# Designing a minibinder for Leifsonia FliJ

The target is the flagellar protein FliJ from Leifsonia.

Target sequence: MEREYTISALENRAADDIATVRLLEQQWDDYREVMHENTARFEEAGIGMGAKTHSVHKGMAARRELDSYVGQLAYEQAELLAETAREIRSHAEFESERLRREKAGTSWG

Starting binder: MSDEAEFAEMLVEAFFQFFDFIGGLKDKELYKELARVDLGDAEKAIALIVKKRGLKDEVKVALEIAKKRAGYDDKFANKLVKTLEKVVEE

A model of the two together, with the target as the first chain:
């Protein structure tokens, strides 16, 4: 009973942490999509306004560069978050199995 | 000139949106330990883009217009304004 509660608490904590990681992944994806869409709208507005000046072209290039930078950050963070979720899951599974073996070992006595 | 200021305002707004997003991520307990990007990294990236693309004059004008229209009472927004003002004055 006490050991079953401990295994359940371990698994619940891991599930909560993994859900947080998934939420963070979604936040990055949502933000990057919004920024990318806004960059496209900015470029369309510039074209529609007859954006022939050097400053408008520089502004469009700067927005694309920001969007690219955010995309690179999102990719790197997604890799880190995916690795973290895998590690959380593996640790919880390893500890749960270890505790179950200890329970089975003590029942032989 | 007016067109240039308008596009610079839209760019500065994108910088503020990015800065707000990064700052909001740091409020998550778990993410504070995982994140490799903070507000300082965001400021450096924004400053580099402004310098690399030669937009100091345009951003300077856009900041003056934005400050008059909307006002900045958010501590994070004020920090980014100070950084951009420094960049455009160097």
């Amino acid at each position: 009973m006490e050991r079953e509660y401990t295994i359940s608490a371990l698994e619940n904590r891991a599930a909560d942490d993994i859900a947080t990681v998934r939420l963070l992944e979604q936040q990055w994806d949502d933000y990057r999509e919004v920024m990318h869409e806004n960059t496209a709208r900015f470029e369309e507005a510039g074209i529609g306004m007859g954006a022939k000046t050097h400053s408008v072209h520089k502004g469009m290039a700067a927005r694309r560069e920001l969007d690219s930078y955010v995309g690179q950050l999102a990719y790197e963070q997604a890799e880190l978050l995916a690795e973290t979720a895998r590690e959380i899951r593996s640790h919880a599974e390893f500890e749960s199995e270890r505790l179950r073996r200890e329970k089975a070992g003590t029942s032989w006595g | 000139m007016s067109d240039e200021a308008e596009f610079a305002e839209m760019l500065v707004e994108a910088f503020f949106q990015f800065f707000d997003f990064i700052g909001g991520l740091k409020d998550k307990e778990l993410y504070k330990e995982l994140a490799r990007v903070d507000l300082g990294d965001a400021e450096k990236a924004i400053a580099l883009i402004v310098k690399k693309r030669g937009l100091k004059d345009e951003v300077k004008v856009a900041l003056e217009i934005a400050k008059k229209r909307a006002g900045y009472d958010d501590k994070f927004a004020n920090k980014l304004v100070k950084t951009l003002e420094k960049v455009v004055e160097e």

Every structure and outcome here is predicted from a modelled interface, and none has been measured.

1. What do Q17D and R53H do together? Q17, in the binder's first helix, only grazes target Y31 and N38, while R53 in the third helix rests on target A61 and A62 and forms a salt bridge with E65. The pair is expected to help and becomes the baseline. D17 stays marginal, and H53 keeps the same neighbors, now hydrogen bonding to target E65. A positive charge seems unnecessary at 53, though neither substitution can take the credit alone.

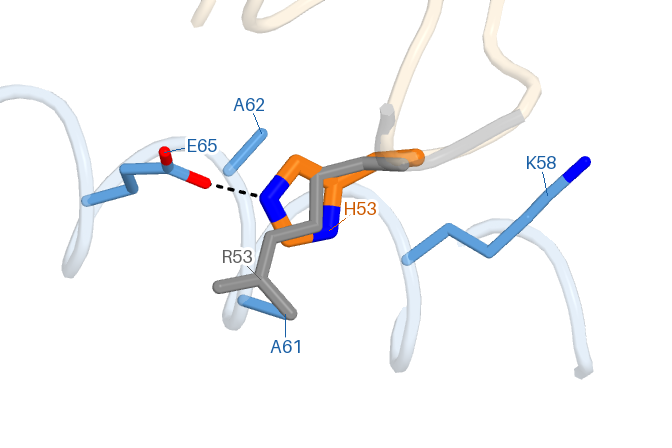
R53H beside target K58, A61, A62 and E65, with the old side chain gray, the new one orange and target residues blue. Only one of the repeated predictions is pictured each time, with dashes for its possible hydrogen bonds; the discussion ignores those that don't recur across predictions.

2. How does valine fare at binder positions 31 and 53? Y31V replaces a second-helix tyrosine that touches target L24 and L81 and hydrogen bonds to W28 and Q77, and H53V replaces the histidine bonded to target E65. The modelled interaction gets weaker, so the baseline stands. V31 keeps only target L24, and V53 meets K58, A61 and A62. Lost bulk or lost hydrogen bonds could be responsible.

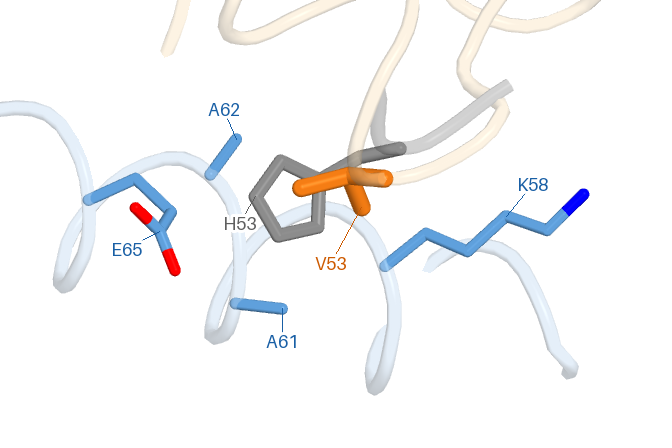
H53V with target K58, A61, A62 and E65.

3. What happens with F21S? This first-helix phenylalanine lies against target Q27, W28 and Y31. The variant is a far poorer predicted binder and is dropped. It has no reliable modelled placement, probably because a small polar serine cannot cover that aromatic patch.

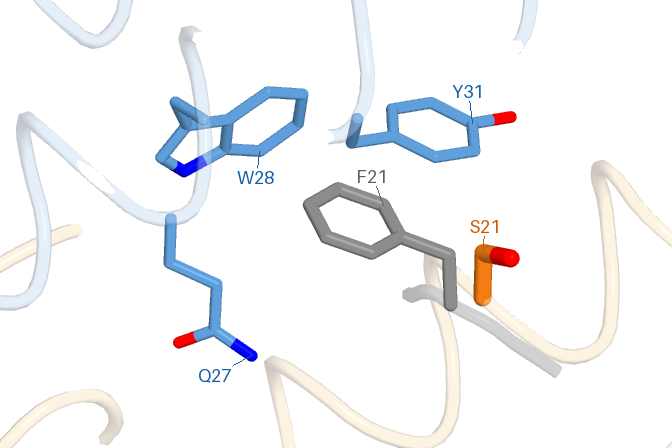
F21S with target Q27, W28 and Y31.

4. And F18K, one turn earlier? Binder F18 sits among target Y31, L66, Y69, V70 and L73, with a backbone hydrogen bond to Y31. Lysine is expected to hurt badly, and the round is discarded. The model cannot settle on a complex, likely because burying a charge among these hydrophobic groups is costly.

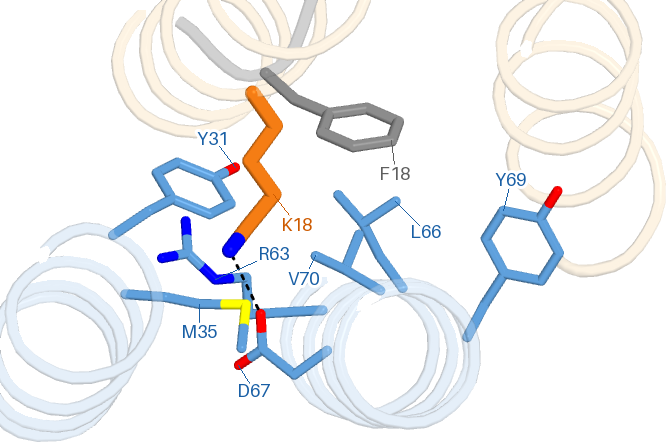
F18K among target Y31, L66, Y69 and V70.

5. What does A14P do in the first helix? The binder's alanine touches target R63. The modelled interaction gets stronger, and P14 joins the baseline. Proline keeps target R63 and adds M35. Nearby, binder F7 trades target A45 and G59 for A51 and S55, and binder M10 reaches target M49. Proline usually disrupts helices, but here a local bend may seat this end more snugly.

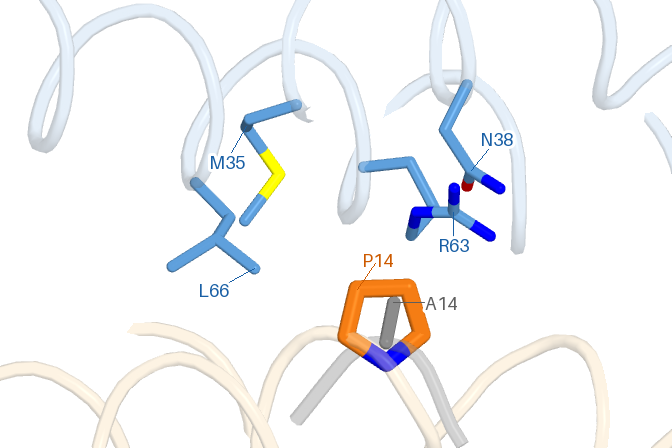
A14P with target M35, N38, R63 and L66.

6. What about K52H with H53L? Both third-helix residues engage target E65, K52 through a salt bridge and H53 through a hydrogen bond. Together the substitutions are expected to hurt greatly, and neither is kept. No dependable pose emerges. Taking the charge and a hydrogen bond donor away from that glutamate is a plausible cause.

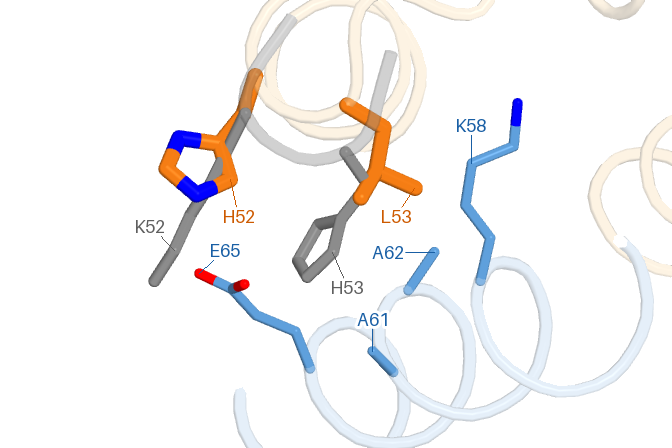
K52H and H53L overlaid on the earlier design's pose, near target K58, A61, A62 and E65.

7. How do H53R and G54W combine? Binder H53 contacts target A61, A62 and E65, and G54, in the following loop, makes a backbone hydrogen bond to target K58. The modelled interaction becomes much weaker, leaving the baseline unchanged. R53 regains its salt bridge, but W54 merely brushes target A62 and loses the backbone bond. The turn may need glycine's flexibility, although this round also undoes an earlier substitution.

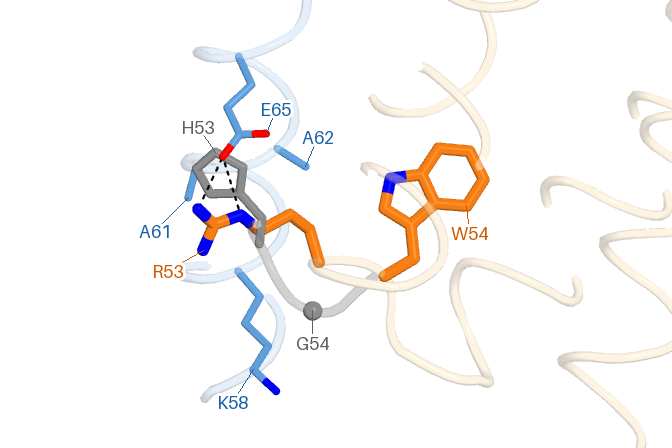
H53R and G54W with target K58, A61, A62 and E65.

8. What follows from A45K? This third-helix alanine rests against target Y69. The result is a much poorer predicted binder and is set aside. K45 still touches Y69, but the binder's first helix loses target A51, M49 and R63 contacts at F7, M10 and L11, respectively. A long, charged side chain may shift the binder where a methyl group fits easily.

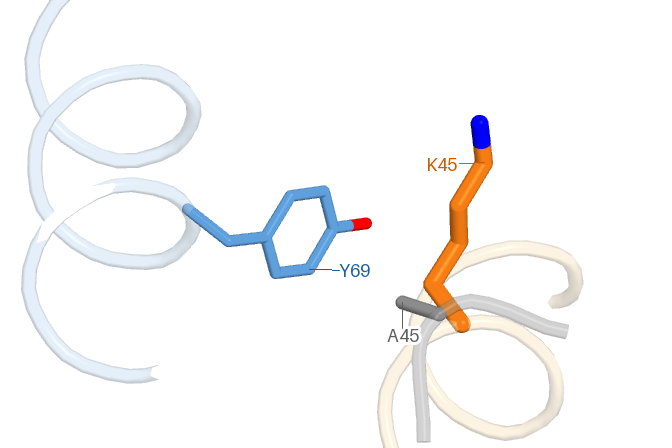
A45K beside target Y69.

9. What if F15K and F21L arrive together? In the first helix, F15 touches target A62 and L66, and F21 touches target W28 and Y31. The pair is expected to hurt severely and is not carried forward. The binder finds no convincing position. Removing both aromatic rings probably strips away too much hydrophobic contact, though their shares cannot be separated.

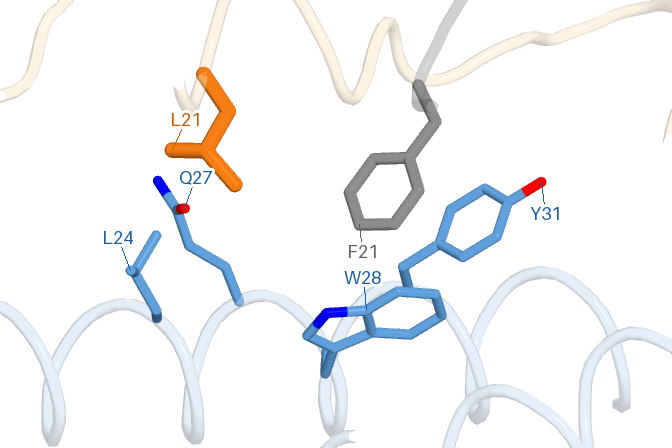
F21L overlaid on the earlier design's pose, near target L24, Q27, W28 and Y31.

10. How does I49N play out? The third-helix isoleucine nestles against target A62, E65 and L66. The modelled interaction gets weaker, so isoleucine stays. N49 hydrogen bonds to the backbone of target A62 and still touches E65, but loses L66. The new bond apparently does not repay the lost hydrophobic packing.

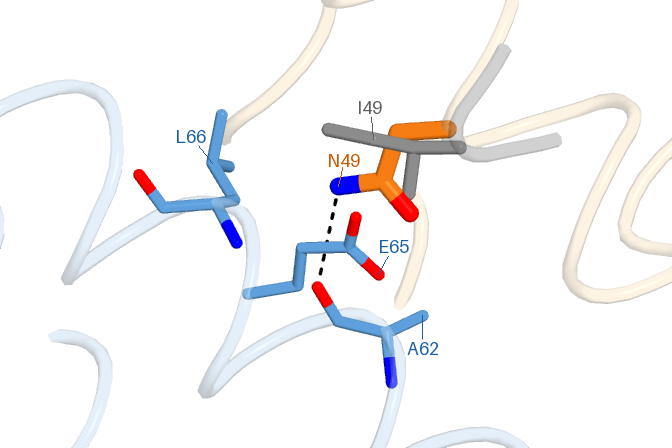
I49N with target A62, E65 and L66.

11. What comes of phenylalanines at 30 and 52? L30F changes a second-helix leucine lying on target T20 and V21, and K52F changes the lysine paired with target E65. This is a far poorer predicted binder, and the baseline holds. F30 adds target D17 to its neighbors, while F52 hardly reaches E65. The missing salt bridge is a likely contributor, but it is not tested alone.

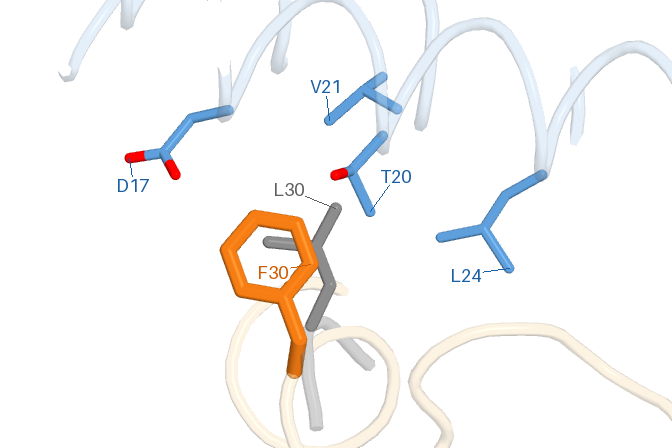
L30F with target D17, T20, V21 and L24.

12. What does F15L do? The binder's ring spans target A62 and L66. Leucine is expected to hurt a great deal and is rejected. L15 keeps L66 but loses A62, and contacts made by binder F7 and M10 shift too. Being hydrophobic seems insufficient here, so the ring's size or shape probably matters.

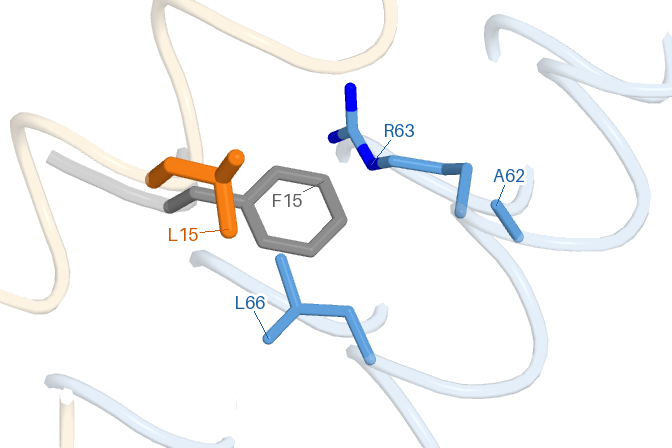
F15L with target A62, R63 and L66.

13. What about the two lysines of M10K and F21K? Binder M10 lies against target F42, A45 and M49, with a backbone hydrogen bond to R63, while F21 covers target W28 and Y31. The modelled interaction gets far weaker, and both are dropped. No trustworthy complex forms, presumably because the charges face hydrophobic patches. Since F21S was damaging alone, this says little about M10.

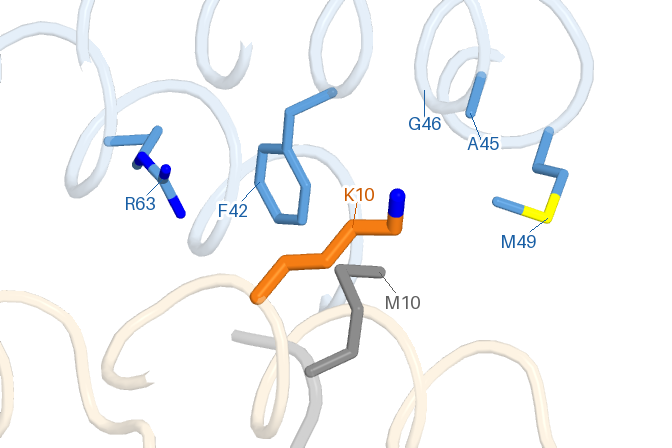
M10K with target F42, A45, G46, M49 and R63.

14. How does P14V compare? The binder's proline touches target M35 and R63. Valine gives a poorer predicted binder, so proline remains. V14 keeps only R63, and the contacts that binder F7 and M10 gained in round 5 disappear. With both alanine and valine trailing, proline's backbone geometry looks like the useful feature.

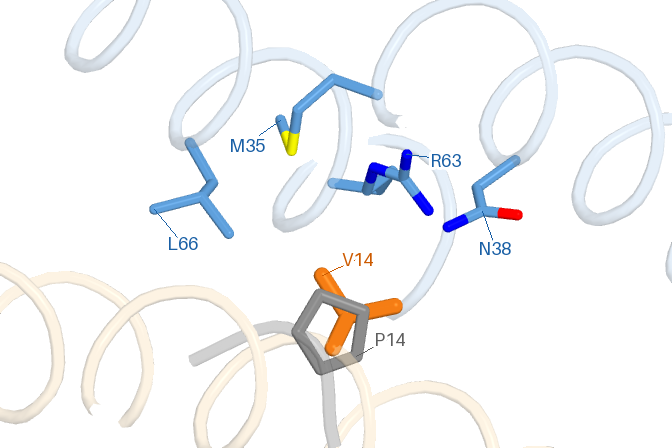
P14V with target M35, N38, R63 and L66.

15. What do F18L and L30A do as a pair? Binder F18 sits in the patch of target Y31, L66, Y69, V70 and L73, and L30 lies on target T20 and V21. Predicted binding is about the same, and the baseline is retained. L18 holds target Y31, Y69 and V70, while A30 only skims T20. Unless the effects cancel, 18 tolerates a smaller hydrophobic residue, in contrast to lysine, and 30 contributes little.

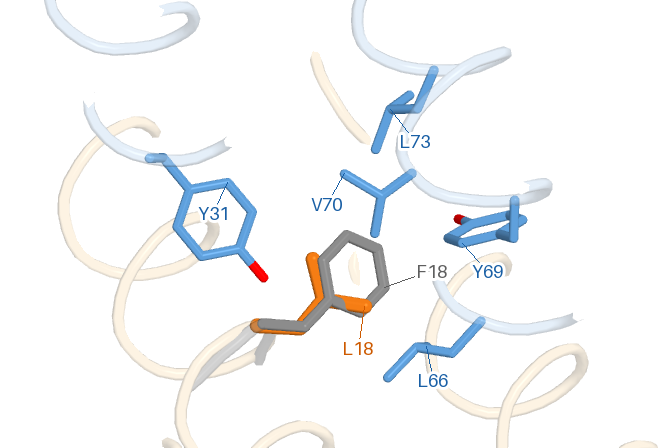
F18L with target Y31, L66, Y69, V70 and L73.

16. Where does F7R lead? Early in the first helix, F7 is surrounded by target F42, G46, M49, A51, S55 and V56. Arginine is expected to hurt heavily and is not adopted. The model offers no firm pose, likely because this mostly nonpolar pocket has no acidic partner for the charge.

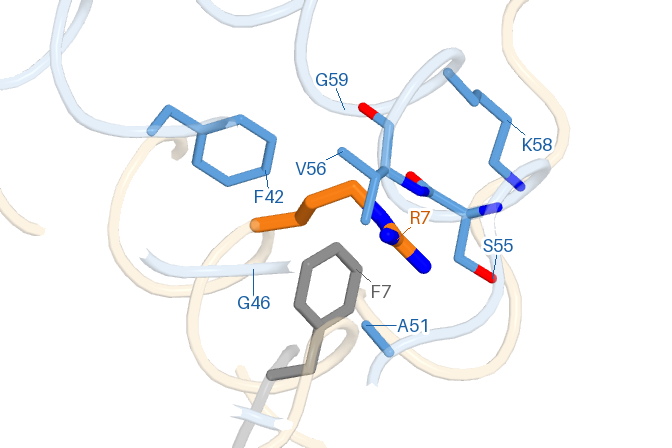
F7R overlaid on the earlier design's pose, near target F42, G46, A51, S55 and V56.

17. What does Y31F change? The binder's tyrosine touches target L24 and hydrogen bonds to W28 and Q77. The variant is a better predicted binder and becomes the baseline. F31 lies against target T20, L23, L24 and Q27, and binder R36 gains a backbone hydrogen bond to target Q77. Losing the hydroxyl may free the ring to pack more broadly, which the small valine of round 2 did not do.

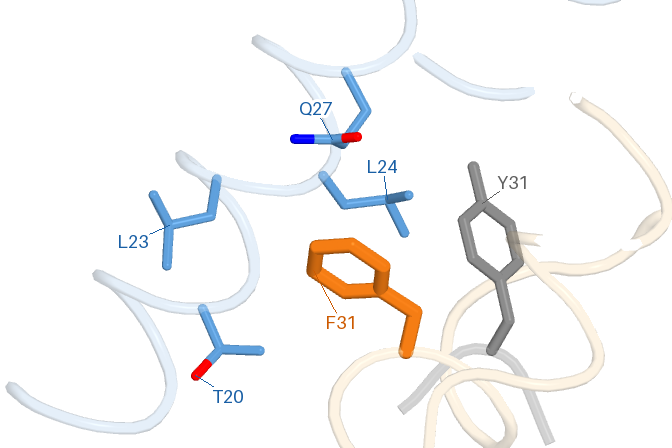
Y31F with the old binder overlaid on the new pose, near target T20, L23, L24 and Q27.

18. What happens when A45K is paired with G71L? Binder A45 still rests on target Y69, while G71 in the fourth helix has no lasting target contact. The modelled interaction gets much weaker, and neither is kept. K45 touches Y69 and L71 stays off the interface, while binder R36 loses target Q77 and L80. Given round 8, the lysine could be enough to explain this.

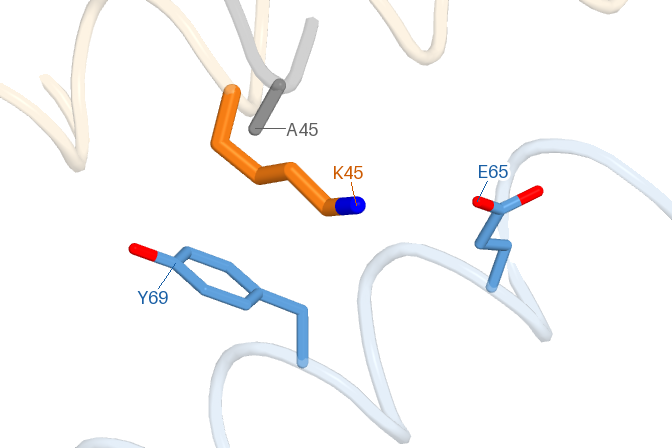
A45K with target E65 and Y69.

19. What about E4L? In the baseline, this first-helix glutamate makes no consistent contact with the target. The substitution is expected to hurt considerably, so E4 stays. L4 makes none either, although distant binder F31 loses target L23 and Q27. The local contacts do not explain this result.

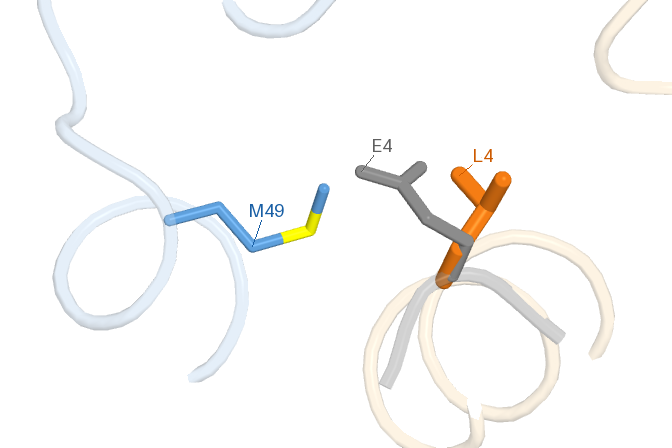
E4L with the old binder overlaid on the new pose, near target M49.

The best design overall comes from round 17 and carries A14P, Q17D, Y31F and R53H. It is a far better predicted binder than the start, with a confidently modelled interface.

Final binder: MSDEAEFAEMLVEPFFDFFDFIGGLKDKELFKELARVDLGDAEKAIALIVKKHGLKDEVKVALEIAKKRAGYDDKFANKLVKTLEKVVEE

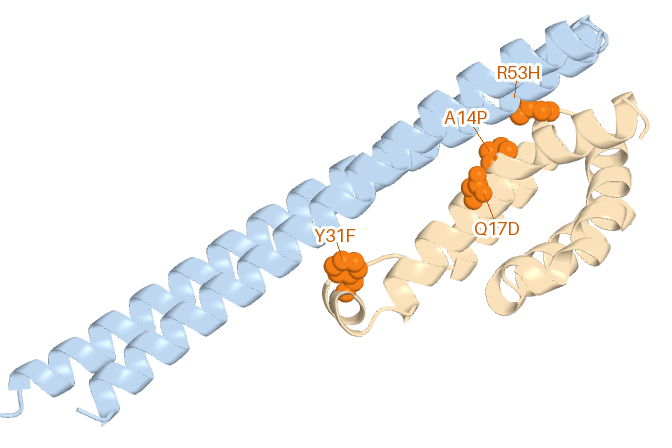
The final complex, with the target pale blue, the binder pale orange and side chains that differ from the start as orange spheres.

The predictions favor a hydrophobic stripe along the binder's first helix: F7 in the pocket by target F42 and M49, F15 against target L66, and F21 on target W28 and Y31. Binder position 18 suits phenylalanine and perhaps leucine, and proline leads the residues tried at 14. Beyond that helix, they favor phenylalanine at 31 by target L24, a small alanine at 45 against target Y69, and hydrophobic I49 by target L66. Evidence from paired substitutions also supports K52 and H53 facing target E65, and glycine at 54.

They argue against charges in the hydrophobic patches, shrinking the rings at binder positions 15 and 21, and lysine at 45. Even a residue with no steady target contact, such as binder E4, may not be free to change.